The site on transmembrane protein 14C from Puccinia posed a problem of mixed chemistry. Its helices presented valine, leucine and methionine, which offer no strong hydrogen bonds, alongside lysine, arginine and aspartate, which are costly to strip of water. A binder had to accommodate both. All structures and binding outcomes described here were computed predictions, and none was measured experimentally.

Target sequence: MPSTSPDYLGFAYGFLVATGGIMGFVKASSVPSLVAGTVSGGLIALGAHRYQQKGKPDLIFGMSVMLTLLMGKRFLASRKMMPAGMTTTLSLVMAVRYGVKLLGK

Starting 87-residue minibinder: PHKEEKKKKTIKALDKAFKEAKATLAKAKKSKDPKEKKELTAIAQINANAEVIKAAKVIEDDDDDDEVIFKLVKFQFLIQLLNDDVN

In silico complex, binder last:
Amino acid sequence: MPSTSPDYLGFAYGFLVATGGIMGFVKASSVPSLVAGTVSGGLIALGAHRYQQKGKPDLIFGMSVMLTLLMGKRFLASRKMMPAGMTTTLSLVMAVRYGVKLLGK
Amino acid sequence: PHKEEKKKKTIKALDKAFKEAKATLAKAKKSKDPKEKKELTAIAQINANAEVIKAAKVIEDDDDDDEVIFKLVKFQFLIQLLNDDVN
């Protein structure tokens, strides 16, 4: 029976990713940061919605793995915890969370 | 069969959009003008992500779309890597 309760962690994750993209635009006038962050956040939210409605965490898992790798690379290049290190850590936690759910089907 | 045609059309559109964004980013990488490089990078990201949004609508409507999901995540990852390489 699919859950009727929202996946609040998944939606919060998507919101935080989108906020990061918006902050990149505000602080650095980076259109790529705005576009990438908001689209990525939207895809994460869609994945949380799909998990809530269909029990399929595949999209949100894929996005969290992708962001772990991408933001991890950026963290190693910059050696700064904010925002790359925080985003890497959050994405890793979410990848583990949804990966366990994907394997546990 | 209508679902399979829509899925194939979406995958073809993503592949085409990736090739176009890659070409635009390659042009940005060769540019010596920082303003032109910034503009080309922004154009590539906007156009690529417009196609991502179209594909996301297919995922929302379709129950069996594992291939589209994989392509979409891969596309996002590769476009961001290419953008980092340019900058």

The binder met the target through its second and third helices and the loop between them. Every swap was made in the binder, and each mutant was compared with the parent, the best design up to that point.

The first mutant was Asp65→Pro + Asp66→Glu + Phe77→Tyr. Loop residue Asp65 had formed a salt bridge with target Arg50, while in the third helix Asp66 lay near the like-charged target Asp58 and Phe77 rested on target Met66, Leu69 and Leu70. Predicted binding was stronger, and this became the parent. Tyrosine kept the ring's contacts and glutamate remained near Asp58. Proline packed against Arg50, as did binder Ile69, although binder Ile59 lost its hold there. Packing and a stiffer loop may have outweighed the lost salt bridge.

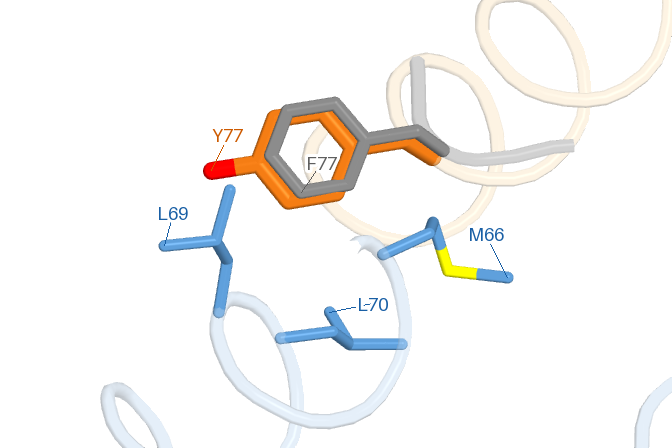
Phe77→Tyr, with the old side chain in gray, the new one in orange and target Met66, Leu69 and Leu70 in blue. These views use one predicted model apiece and draw its polar contacts as dashes; a bond that most other predictions lack is treated as absent in the text.

Asn49→Val + Ala56→Ile altered the second helix, where Asn49 lay across target Val35 and Val39 and Ala56 grazed target Leu43 and Leu46. The mutant was predicted to bind more weakly. Isoleucine engaged both leucines, but valine reached only Val39, and binder Ala42 and Val52 lost contacts. The two branched side chains may have shifted the helix's seating.

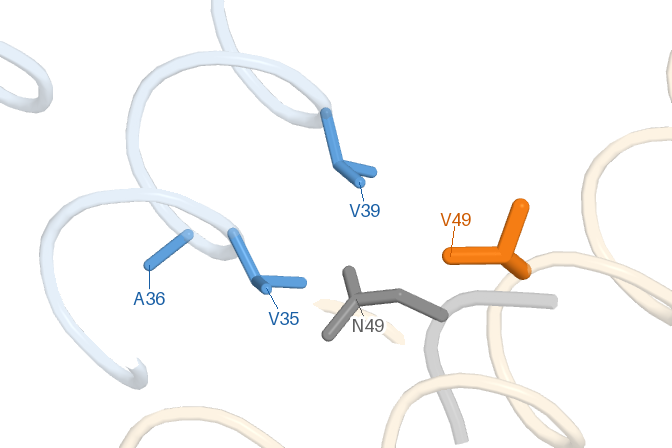
Asn49→Val beside target Val35, Ala36 and Val39.

In Thr41→Ser + Gln45→Val + Glu60→Arg + Val73→Ile, the outgoing Thr41 had skimmed target Pro32 and Gln45 had rested on it. Glu60 had touched target Leu46, and Val73 target Gly62, Met63 and Met66. This combination strengthened predicted binding and was carried forward. Val45 added target Val35 and Ile73 added target Leu59, while Ser41 and Arg60 behaved like their predecessors. Binder Glu66 also gained a salt bridge to target Lys56. Fuller nonpolar coverage was a plausible cause, though no swap was tested alone.

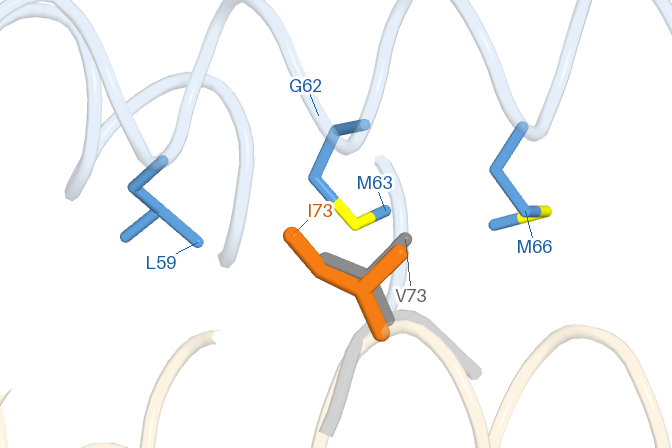
Val73→Ile among target Leu59, Gly62, Met63 and Met66.

Val52→Phe + Ile73→Gln + Gln76→Tyr replaced a valine lying on target Val39 and Leu43, the newly installed isoleucine, and a glutamine hydrogen-bonded to target Ser40. Predicted binding weakened. Tyrosine kept that bond and added one to the backbone of target Ala36, but phenylalanine hardly met Val39. Gln73 bonded to the backbone of target Leu59 while losing both methionines. The new hydrogen bonds apparently did not repay the lost packing.

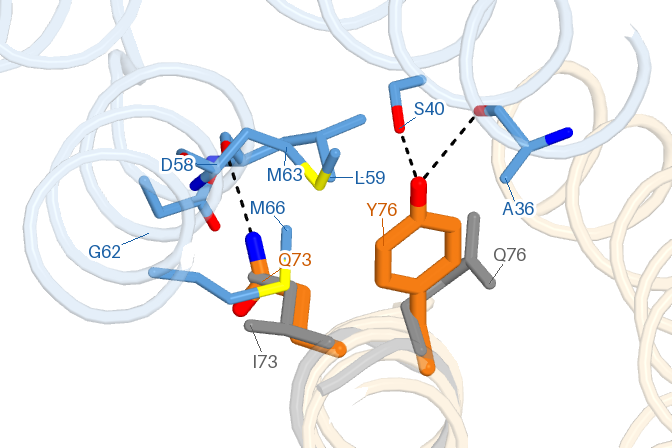
Ile73→Gln + Gln76→Tyr with target Ala36, Ser40, Leu59, Gly62, Met63 and Met66.

Pro65→Ile + Ile69→Tyr changed two residues that lay against target Arg50, with Ile69 also touching target Leu59. The result was far weaker predicted binding. Ile65 found no stable partner, and tyrosine hydrogen-bonded to Arg50 but exchanged Leu59 for target Asp58. The salt bridge to target Lys56 disappeared too. A looser loop and a bulky ring may both have disturbed this corner.

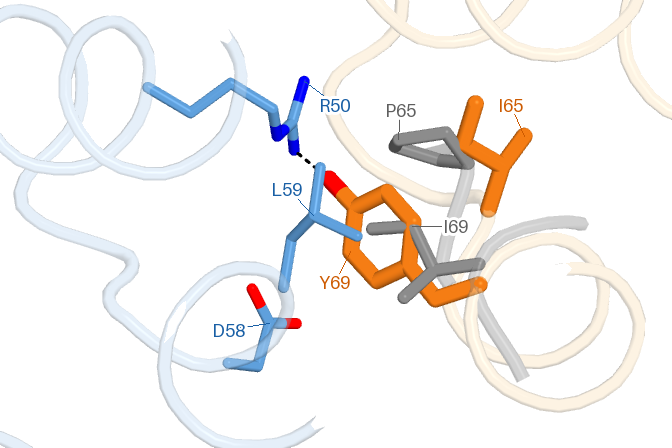
Pro65→Ile + Ile69→Tyr near target Arg50, Asp58 and Leu59.

Next came Ile59→Thr + Asp63→Asn + Glu66→Arg. Ile59 had brushed target Leu46 and Leu59, Asp63 had brushed target Lys54, and Glu66 had paired with target Lys56 despite nearby Asp58. This mutant was predicted to bind more weakly. Thr59 made a backbone hydrogen bond with target Arg50, and Asn63 bonded with both lysines, but Arg66 scarcely reached Asp58. Removing two acids and adding a base probably suited this largely positive region poorly.

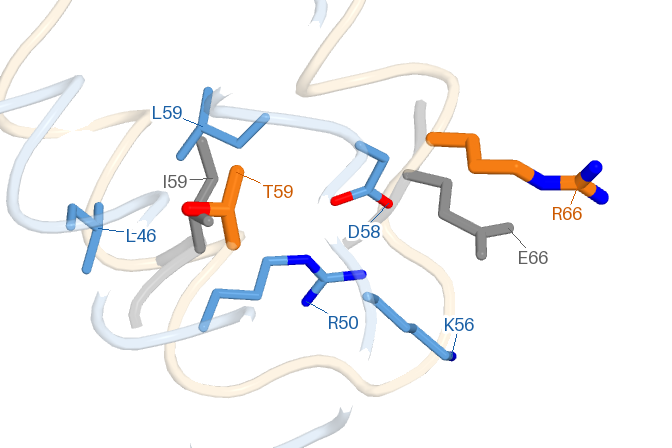
Ile59→Thr + Glu66→Arg with target Leu46, Arg50, Lys56, Asp58 and Leu59.

Ser41→Asn + Asp84→Gly took away a marginal contact with target Pro32 and, near the binder's C terminus, a salt-bridge partner of target Arg74. Predicted binding was weaker. Asparagine stayed peripheral, glycine only grazed Arg74, and binder Ile73 and Tyr77 each shed a contact. Glycine offers no side-chain partner for arginine and tends to fray helices, so either effect could have contributed.

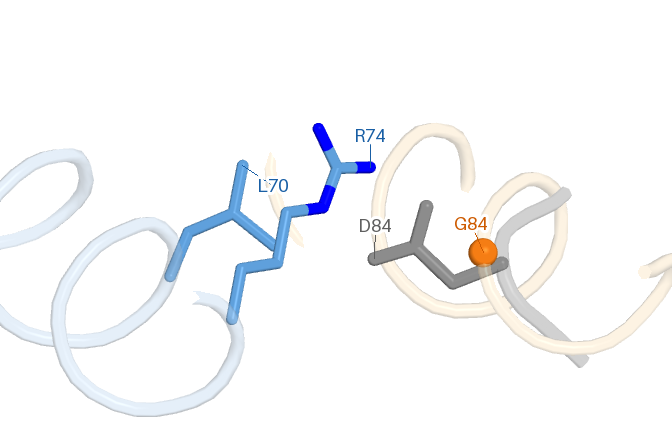
Asp84→Gly near target Leu70 and Arg74.

Glu51→Gln + Pro65→Asp changed a residue with no lasting target contact and returned the proline on target Arg50 to aspartate. Relative to the parent, predicted binding was weaker. Neither new residue held the target, so the original salt bridge did not return, and binder Ile69 left Arg50. This supported a role for proline in organizing the loop, although Gln51 could not be excluded as a cause.

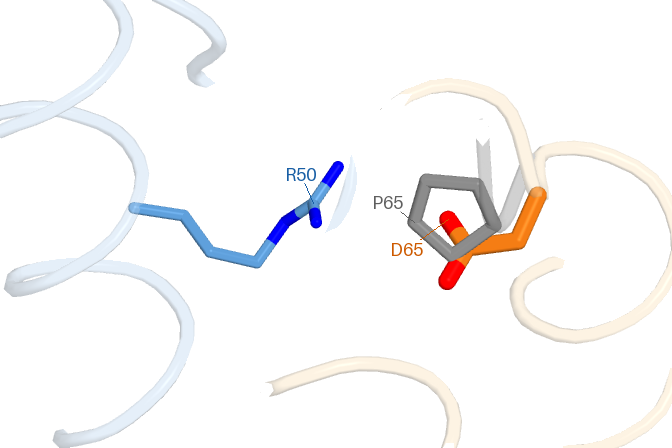
Pro65→Asp beside target Arg50.

In Ala56→Glu + Arg60→Ala, the old alanine had lightly touched target Leu43 and Leu46, and the arginine had lain on Leu46. The pair weakened predicted binding. Glutamate packed against both leucines, Ala60 largely withdrew, and binder Gln76 lost its bond to target Ser40. A carboxylate against hydrocarbon likely paid an uncompensated cost for shedding water.

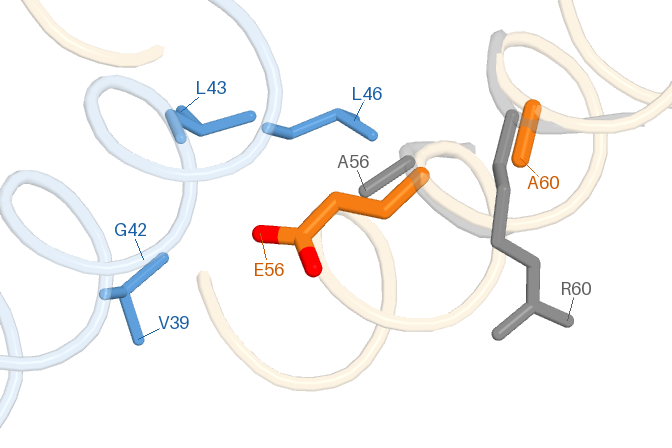
Ala56→Glu + Arg60→Ala with target Val39, Gly42, Leu43 and Leu46.

Gln80→Leu + Asp84→Asn changed both binder partners of target Arg74: the hydrogen-bonding glutamine, which also touched target Ala36 and Leu70, and the salt-bridging aspartate. Predicted binding was essentially unchanged, and the parent was retained. Leucine kept the nonpolar contacts and asparagine hydrogen-bonded to Arg74. A neutral polar partner thus seemed adequate there, at least alongside Leu80.

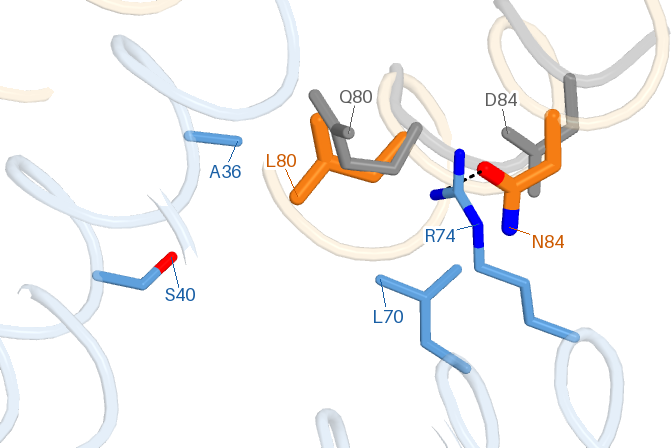
Gln80→Leu + Asp84→Asn with target Ala36, Ser40, Leu70 and Arg74.

Ile69→Asn + Ile73→His replaced isoleucines on adjacent helical turns that shared target Leu59, the first also touching target Arg50 and the second target Gly62, Met63 and Met66. The mutant was predicted to bind far more weakly. Asparagine bonded to the backbone of target Asp58, and histidine kept the glycine and methionines, but neither packed against Leu59. Binder Leu72 also left target Leu43. Polar groups had probably disrupted a continuous hydrophobic patch.

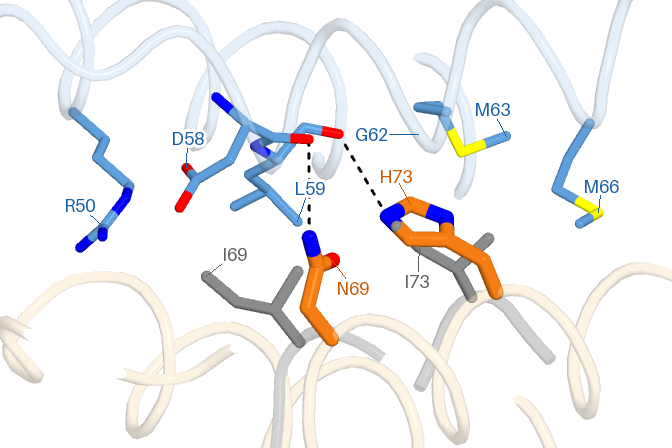
Ile69→Asn + Ile73→His with target Arg50, Asp58, Leu59, Gly62, Met63 and Met66.

Ile69→Gln + Asp84→Tyr acted on separate regions, the isoleucine's contact with target Arg50 and Leu59 and the aspartate's bridge to target Arg74. Weaker predicted binding followed. Glutamine kept Leu59 but traded Arg50 for target Asp58, and tyrosine merely lay against Arg74. Both changes plausibly mismatched their surroundings, putting an amide against leucine and denying arginine its polar partner.

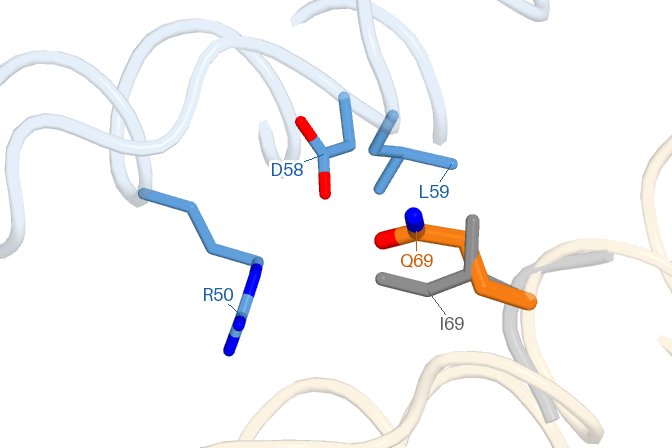
Ile69→Gln near target Arg50, Asp58 and Leu59.

Before Asn49→Ser + Gln76→Ile + Leu81→Ile, these positions had contacted target Val35 and Val39, Ser40, and Lys73, respectively. The triple mutant was predicted to bind more weakly. Serine nearly lost both valines, Ile76 exchanged the hydrogen bond for packing on target Met66, and Ile81 added target Leu70. Like valine before it, serine may have lacked the reach to span Val35 and Val39.

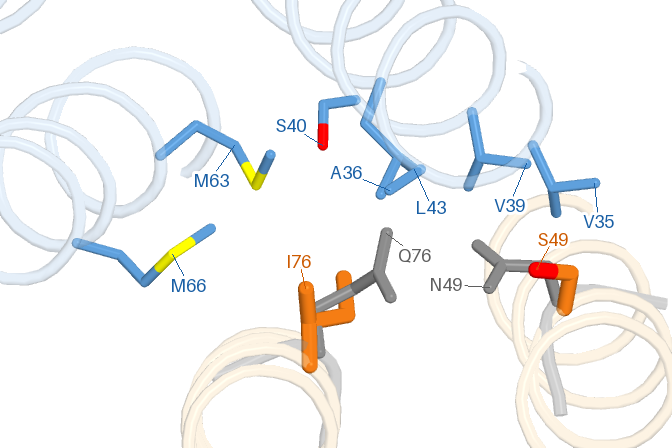
Asn49→Ser + Gln76→Ile with target Val35, Val39, Ser40 and Met66.

Ala56→Arg + Tyr77→Gln + Leu81→Ile replaced the alanine near target Leu43 and Leu46, the ring on target Met66, Leu69 and Leu70, and the leucine on target Lys73. Here predicted binding was weaker. Arginine lay along target Gly42 and both nearby leucines, while binder Arg60 lost Leu46. Gln77 kept only Met66, and Ile81 just skimmed Leu70. Reduced packing along the third helix was a likely contributor.

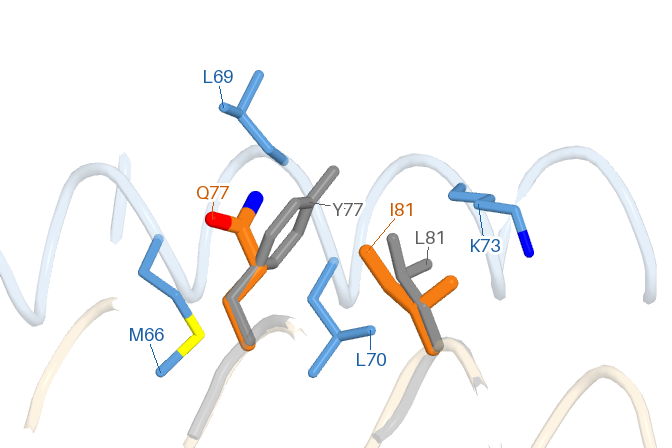
Tyr77→Gln + Leu81→Ile with target Met66, Leu69, Leu70 and Lys73.

Lys38→Ile + Glu66→Leu + Tyr77→Trp + Asn83→Gln combined swaps of the same ring and of the acid paired with target Lys56 with swaps of Lys38 and Asn83, which had grazed target Ser29 and Pro32, respectively. Predicted binding became far weaker. Ile38 made no steady contact, Leu66 lay against target Asp58, tryptophan kept tyrosine's partners, and Gln83 packed on Pro32. Leucine beside a charge may have been costly, but the contacts did not explain so large a decline.

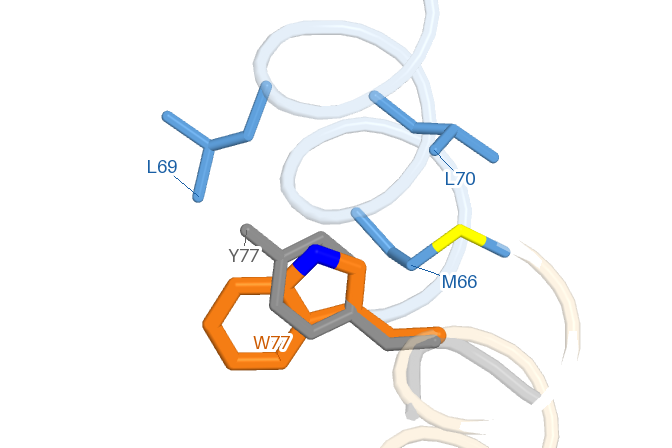
Tyr77→Trp against target Met66, Leu69 and Leu70.

Val45→Ile + Ala56→Met enlarged the residues lying on target Pro32 and Val35 and near target Leu43 and Leu46. The mutant was predicted to bind about as tightly as the parent, which stayed in place. Isoleucine kept valine's partners, and methionine covered target Gly42 and both leucines. Its flexible, uncharged chain may have fitted more easily than the others tried at position 56, yet the extra contact brought no evident gain.

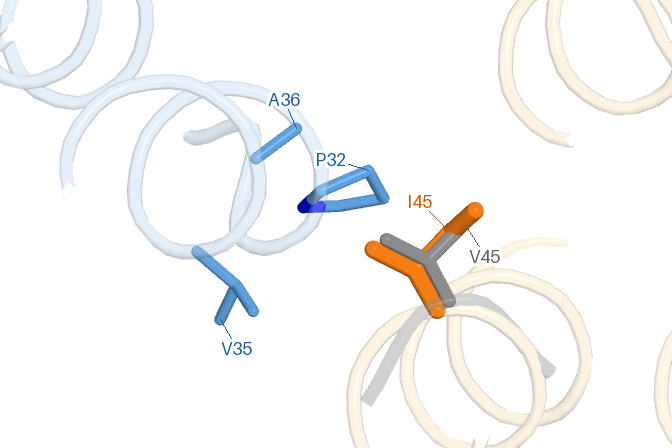
Val45→Ile beside target Pro32, Val35 and Ala36.

Asp63→Glu + Leu72→Thr + Ile73→Leu changed an acid close to target Lys54, a leucine on target Leu43, and the isoleucine spanning target Leu59 to Met66. Predicted binding held roughly level, and the swaps were not kept. Glu63 remained marginal, threonine barely reached Leu43, and Leu73 retained only target Gly62 and Met63. Binder Gln76 picked up Met66, perhaps compensating. Position 73 thus seemed to tolerate another aliphatic shape.

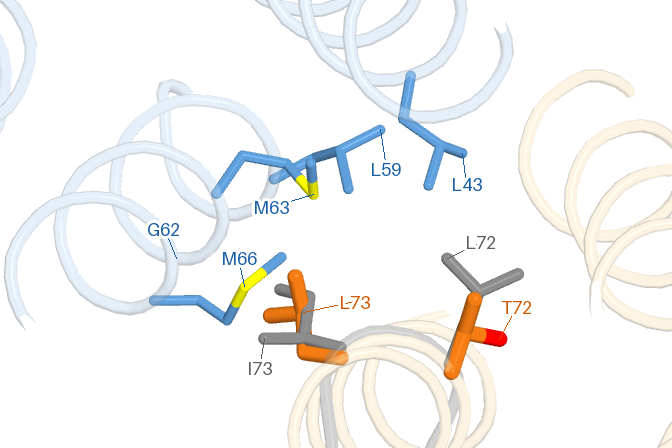
Leu72→Thr + Ile73→Leu with target Leu43, Leu59, Gly62, Met63 and Met66.

Val52→Ala + Asn83→Glu replaced the valine on target Val39 and Leu43 and the asparagine at the edge of target Pro32. The mutant was predicted to bind more tightly and became the parent. Alanine made no persistent contact, glutamate packed against Pro32, and binder Gln76 moved from target Ser40 to Leu43. A smaller residue at 52 may have let the helices settle, consistent with the earlier phenylalanine result, but the contacts could not apportion the gain.

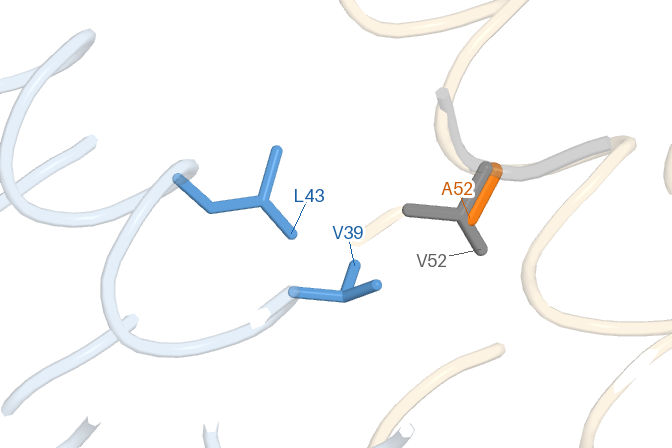
Val52→Ala near target Val39 and Leu43.

That mutant was the best overall, with a confidently modelled interface and far stronger predicted binding than the starting design. It carried Ser41, Val45, Ala52, Arg60, Pro65, Glu66, Ile73, Tyr77 and Glu83.

Final sequence: PHKEEKKKKTIKALDKAFKEAKATLAKAKKSKDPKEKKELSAIAVINANAEAIKAAKVIRDDDDPEEVIFKLIKFQYLIQLLEDDVN

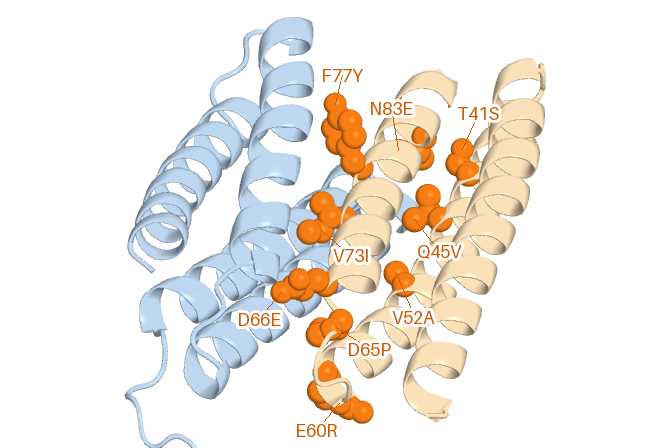
The final complex, with the target in pale blue, the binder in pale orange and side chains that differ from the start as orange spheres.

Although the swaps were always tested in groups, the predictions favored a nonpolar core along the binder's third helix: isoleucine at 69 against target Arg50 and Leu59, isoleucine or leucine at 73 over target Gly62 and Met63, and tyrosine at 77 on target Met66 and Leu70. On the second helix they favored valine or isoleucine at 45 against target Pro32 and Val35, asparagine at 49 across target Val35 and Val39, and a small residue at 52. At the margins they favored proline at 65, an acid at 66 near the target's basic residues, and aspartate or asparagine at 84 for target Arg74.

The changes to avoid, judging by predicted binding, were polar groups at binder positions 69 and 73, charges at 56 against the target's leucines, and a large ring at 52. New hydrogen bonds did not rescue mutants that gave up core packing.